# Designing a minibinder against a NifU N-terminal domain

A helix-borne phenylalanine with acidic neighbours marks this site on a bacterial NIF system FeS cluster assembly NifU N-terminal domain-containing protein. Every structure and outcome here comes from computation, not experiment.

Target sequence: MDRQEAIEFLLDHYENPRNYGPLEEADVSLKGGNPGCADVITMYGRFDEQGRLAQVQWEGEGCTISRAAASYVTELTRGMTAEEIENLSFEDLIEDLGREVVMTRPTCATLALGTLKRGVHEYRMRKLSQQDDAPKQAHEQPQPPQSPQPGSAQ

Starting 93-residue minibinder: SKEEEEKRREKKIKETMEEAVDYLEEVLRKHRDPEFRRRARRIKRKLEELLEKGDYSLRNASKYLIKAEFVPKGQSPKLARKMRKIRDKPVEN

Predicted starting complex, target first:
Amino acid sequence: MDRQEAIEFLLDHYENPRNYGPLEEADVSLKGGNPGCADVITMYGRFDEQGRLAQVQWEGEGCTISRAAASYVTELTRGMTAEEIENLSFEDLIEDLGREVVMTRPTCATLALGTLKRGVHEYRMRKLSQQDDAPKQAHEQPQPPQSPQPGSAQ
Amino acid sequence: SKEEEEKRREKKIKETMEEAVDYLEEVLRKHRDPEFRRRARRIKRKLEELLEKGDYSLRNASKYLIKAEFVPKGQSPKLARKMRKIRDKPVEN
């Protein structure tokens, strides 16, 4: 994508933001920003029963690049699993947006995806913690029909 | 089954990319601006490469579907809406 095409693509997403606004009852709701920068982007996500991002939204304020990147990221990540989102490359995002243009402000270009990755990671950690905290029978009692886990109290 | 659901998902991604290729062919017939034609041909080629390889990954498909929607920027709101509907169609039984 050449420089002029990249500028036009970014302006389209800036002027016509996709998936703008908050999301009620989101699985992911995380505010991101850069120290010493006025850019603030909140990313919202909701996963379906298959573990795919069924809805993704954003809101916030920032420069043209940060807002256009947020708009693009919501379009790119819809339908992805948490693992697929966490594995997205920032370098690939920069190429998608137009390296020649966005490399003047790399922290703006990566803010939305970085925020979404962190929110998705925290969501996964909460889910794993809830599974580990699931009640199990105490280990000092006769074995229940449930399978005790190693180290669990019975 | 998971295999049947993944196959249905891949089928929908494949069909959406095929529709985008058809759309880009229409852009090439209707628009004479050398820059729009160059952009349309490039994105069409990338989608065709994915289809030939059987690459129905959401990451690669979404990238080029988003850019296909952009090619007719400001020239046809009807075409832009069509592309969004193709991408946003829910998975249906």

Each trial mutates the working design, the best so far. Residues belong to the binder unless marked as the target's.

## The helical face and its rim

Problem 1. R9 lies against target R52, while R42, R87 and D88 form salt bridges with target E5, E75 and R78 respectively. Rate R9V+R42I+R87K+D88I: helps, hurts, or neutral?

Solution. It hurts predicted binding greatly, leaving no reliable pose. Removing several charges may be responsible, but no mutation is isolated.

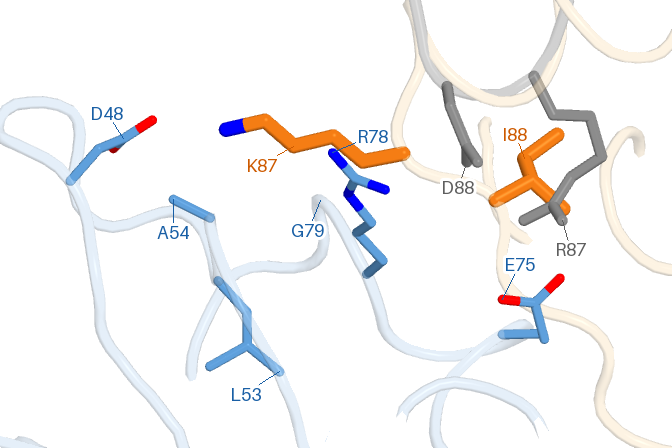
R87K and D88I overlaid on the earlier pose near target E75 and R78, with old side chains gray, new ones orange and target residues blue. Only one of the repeated predictions is pictured each time, with dashes for its possible hydrogen bonds; only those that persist from model to model count as bonds in the text.

Problem 2. I66, in helix 3, packs against target F9, Y72 and E75. Where does I66E stand relative to the working design?

Solution. Far behind in predicted binding, with no dependable placement. A carboxylate probably suits neither the aromatic rings nor the nearby acid.

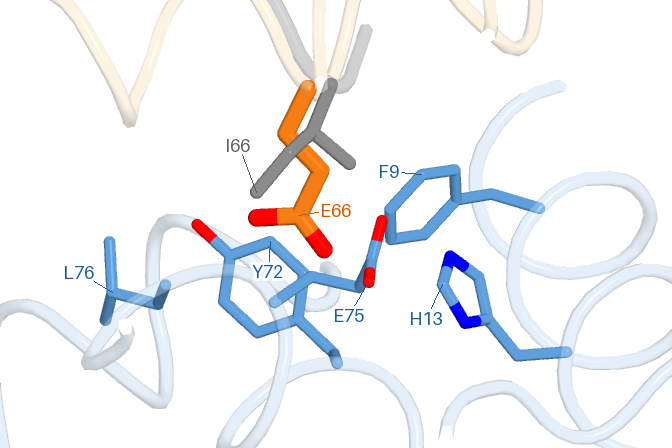
I66E overlaid on the earlier pose beside target F9, Y72 and E75.

Problem 3. E69, in helix 3, sits near the similarly charged target E75. Is the binder improved by E69D?

Solution. It appears not; predicted binding worsens. D69 pairs with target R18 but stays near target E75, while F70 loses target F9 and D12. That lost packing may outweigh the new bridge.

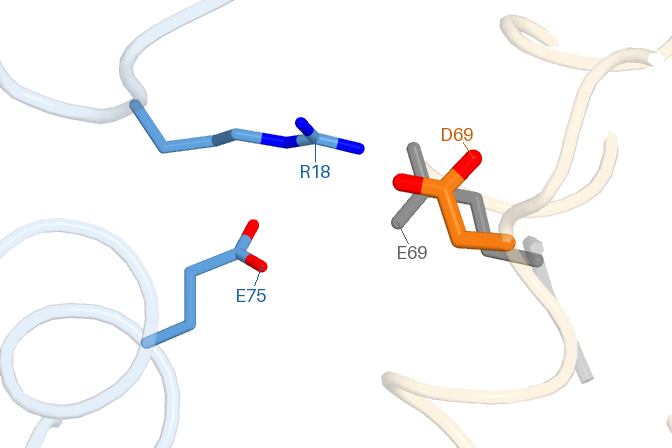
E69D with target R18 and E75.

## The target's first helix and the patch around its L76

Problem 4. R42, in helix 2, bridges to target E5. Does R42F help, hurt, or do neither?

Solution. It is predicted to be neutral. F42 only grazes target M1, and E69 gains a bridge to target R18. The original bridge seems dispensable.

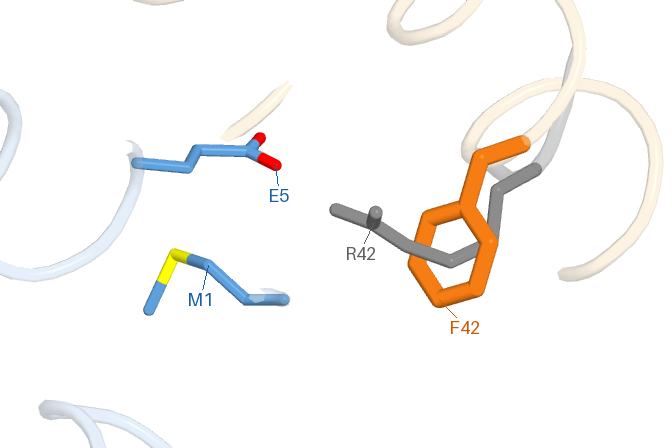
R42F with target M1 and E5.

Problem 5. L58, in helix 3, rests on target G79. How does L58Y compare with the working design?

Solution. It falls behind in predicted binding. Y58 packs against target R78 and M80 and hydrogen-bonds to the former's backbone. R87 now lies near target R78, so repulsion may offset these gains.

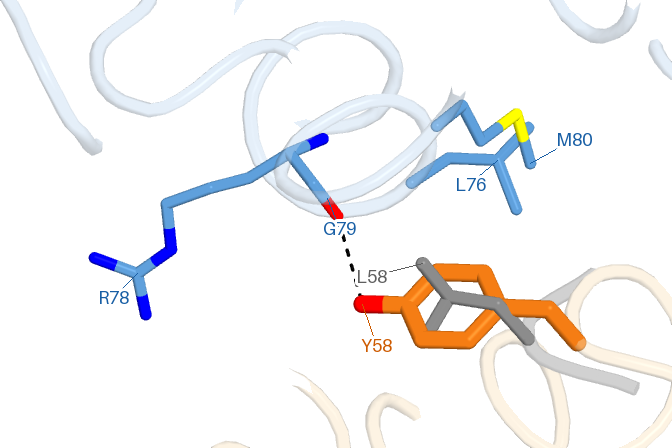
L58Y with target R78, G79 and M80.

Problem 6. E5 brushes target Q50, and R42 bridges to target E5. R59 lies on target L76, M80 and L88, and both R59 and K67 engage target D96. Does E5Q+R42H+R59Y+K67I improve the binder?

Solution. Apparently not; predicted binding drops sharply and no credible pose emerges. Losing positive charges against an acidic surface is a plausible shared cause.

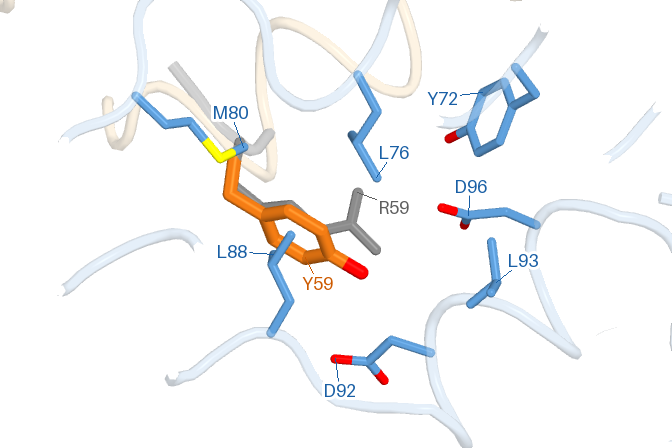
R59Y with target L76, M80, L88 and D96.

Problem 7. K30 makes no lasting contact, E35 lies near target D2, S62 skims target L76, and the loop residue F70 covers target E8, F9 and D12. How would you rate K30E+E35D+S62L+F70H?

Solution. Neutral, by prediction. E30 and D35 make no stable contact, L62 packs against target L76, and H70 keeps the ring's partners while hydrogen-bonding to target D12. Gains and losses could be cancelling.

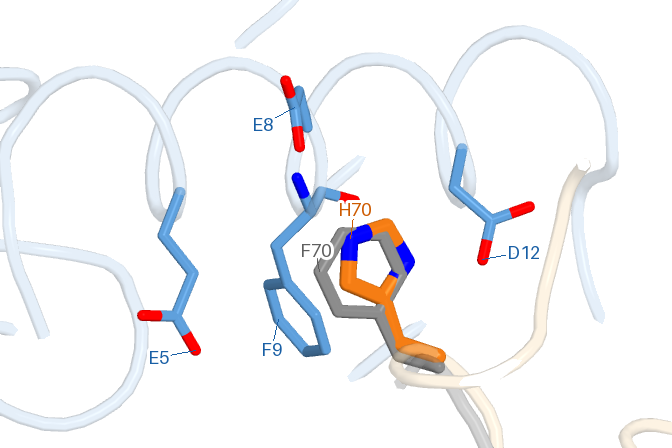
F70H with target E8, F9 and D12.

Problem 8. I66 still nestles against target F9, Y72 and E75. Where does I66N stand?

Solution. Far behind in predicted binding, without a trustworthy pose. Since an uncharged polar residue fares as poorly as glutamate, hydrophobic packing is probably what matters.

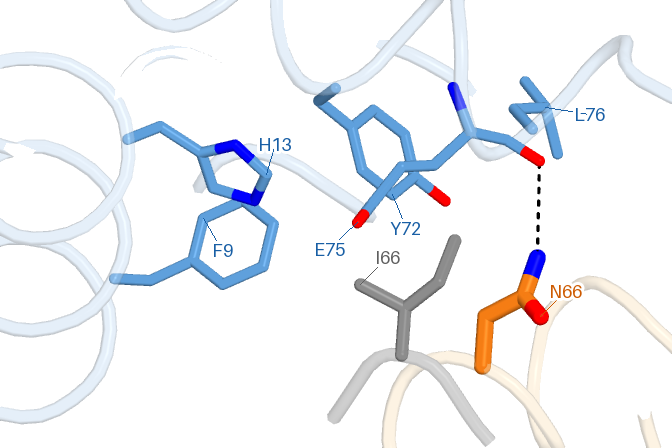
I66N with target F9, Y72 and E75.

## Around the target's R78 loop

Problem 9. S62, in helix 3, only just reaches target L76. Is the binder improved by S62K?

Solution. It appears so; predicted binding strengthens, and S62K joins the working design. K62 hydrogen-bonds to the backbone of target E75, L76 and R78. Its long side chain likely delivers a positive charge to carbonyls at the end of that helix.

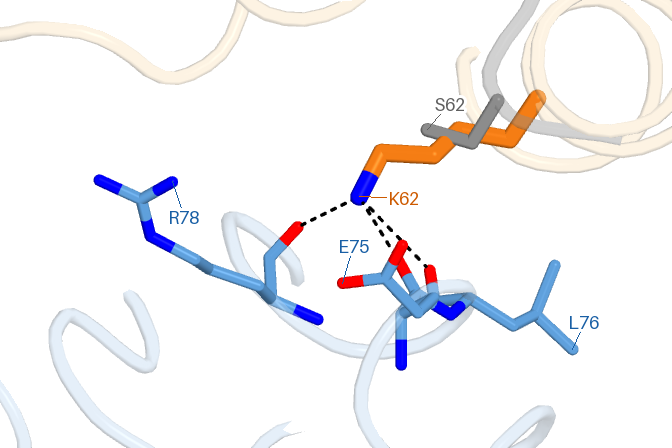
S62K with target E75, L76 and R78.

Problem 10. R9 hydrogen-bonds to the target G79 backbone, L58 touches target G79 and M80, R59 engages target L76, M80, L88, D92 and D96, and K62 holds its backbone bonds. Rate R9K+L58M+R59F+K62M.

Solution. It hurts predicted binding badly, and no convincing complex forms. Methionine cannot replace lysine's hydrogen bonds, though the other mutations may contribute.

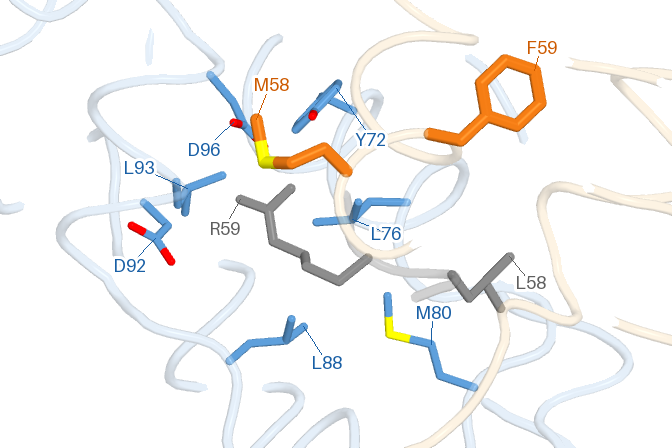
R59F and L58M overlaid on the earlier pose near target L76, M80 and D96.

Problem 11. E5 and M17, in helix 1, lack persistent contacts. R59 retains its partners, including the bridge to target D96, and R87 pairs with target E75. Where does E5W+M17L+R59P+R87K stand?

Solution. Ahead in predicted binding, so all four are carried forward. W5 packs against target Q50, L17 stays off the interface, P59 meets target M80 and E84, and K87 keeps the bridge. R59 and K63 no longer supply bridges to target D96. New packing may compensate, but no single mutation can be credited.

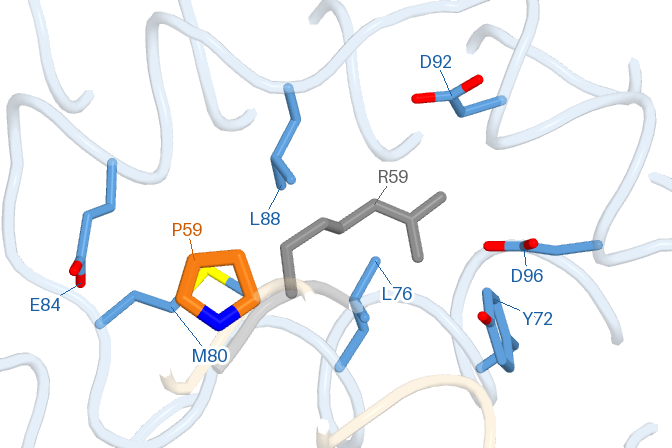
R59P with target L76, M80, E84 and D96.

Problem 12. D88, in helix 4, bridges to target R78 and lies near target E75. Does D88E improve the binder?

Solution. It appears not; predicted binding barely changes. E88 keeps the bridge, suggesting either acid serves.

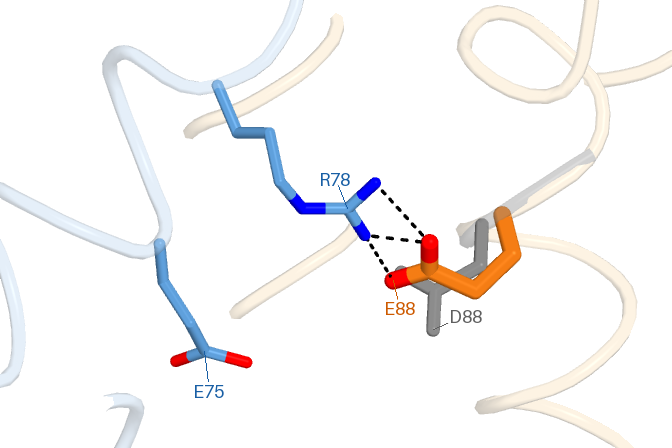
D88E with target E75 and R78.

Problem 13. Q75 sits in a loop with no regular target contact. Is Q75K helpful, harmful or neutral?

Solution. It is predicted to be neutral. K75 also makes no lasting contact, so its charge probably goes unused.

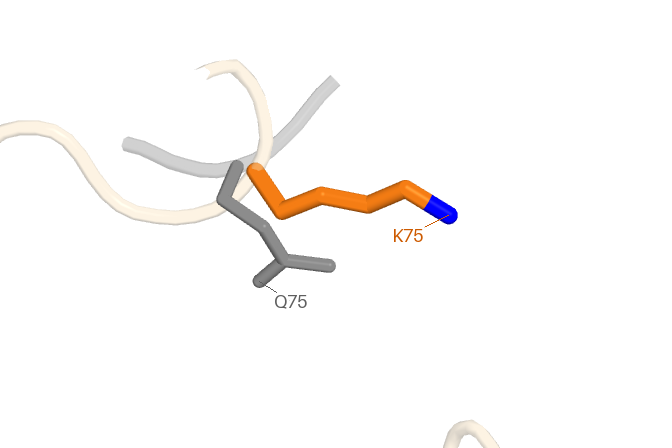
Q75K, with no target residue close enough to draw.

## The target's N-terminal end

Problem 14. R38, in helix 2, bridges to target D2. How does R38W compare with the working design?

Solution. It lies far behind in predicted binding. W38 finds no stable partner, suggesting that the bridge anchors this edge.

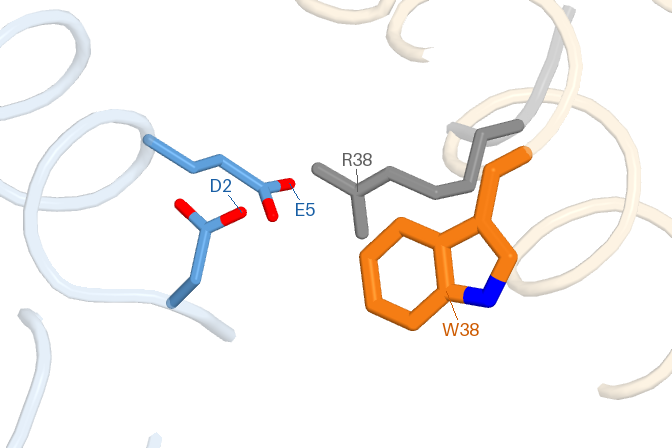
R38W with target D2 and E5.

Problem 15. R9 touches target R52, E35 lies near target D2 and E5, F70 covers target E8, F9 and D12, and V91 rests on target R78 and G79. Is R9E+E35V+F70M+V91L an improvement?

Solution. Apparently not; predicted binding weakens greatly. E9, V35 and L91 lose contact, and M70 keeps only target F9 and D12. R39 replaces R38 at target D2, and K87 loses target E75. The damage may be cumulative.

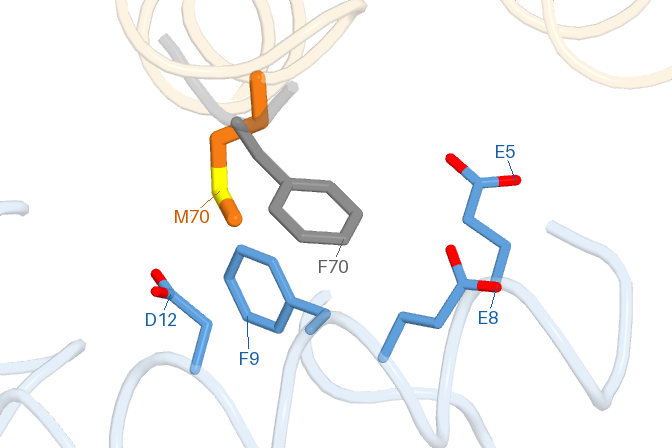
F70M with target E8, F9 and D12.

Problem 16. R9 touches target R52, E35 lies near target D2 and E5, and R42 bridges to target E5. K67 packs against target M1 and F9 and hydrogen-bonds to the target D96 backbone. Rate R9Y+E35G+R42H+K67S.

Solution. It hurts predicted binding severely, with no reliable pose. Serine probably cannot match lysine's reach and glycine may loosen helix 2, but neither is tested alone.

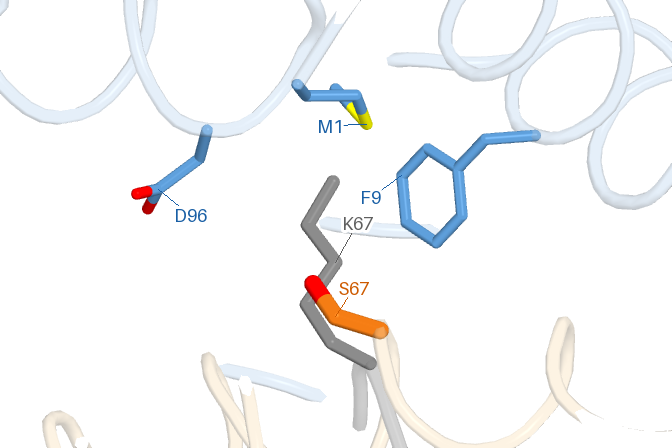
K67S overlaid on the earlier pose near target M1, F9 and D96.

## What the target wants

The best design carries E5W+M17L+R59P+S62K+R87K and is predicted to bind far better than the start, with a confidently modelled interface.

Final sequence: SKEEWEKRREKKIKETLEEAVDYLEEVLRKHRDPEFRRRARRIKRKLEELLEKGDYSLPNAKKYLIKAEFVPKGQSPKLARKMRKIKDKPVEN

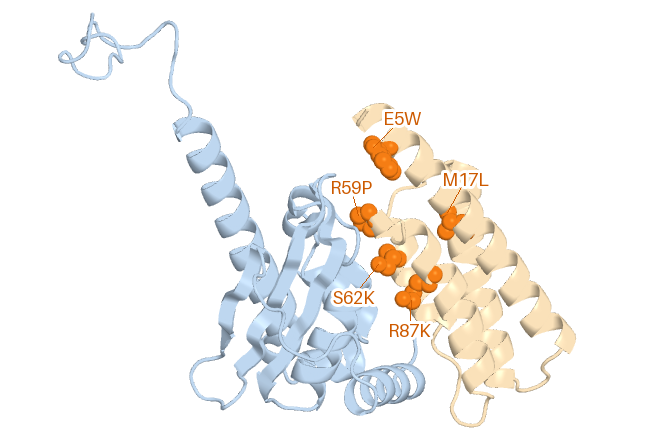
The final complex, with the target pale blue, the binder pale orange and side chains that differ from the start as orange spheres.

The predictions favor hydrophobic I66 against target F9 and Y72, lysine at 62 reaching the backbone of target E75 and R78, and arginine at 38 facing target D2. They prefer leucine to tyrosine at 58 and glutamate to aspartate at 69. Evidence for a ring at 70, lysine at 67 and the set W5, L17, P59 and K87 comes only from combined mutations.

Positions 42 and 75 tolerate the single mutations tried, and 88 accepts either acid. Above all, the predictions argue against polar residues at 66, a tryptophan in place of R38, and stripping several positive charges from the face that meets this acidic target.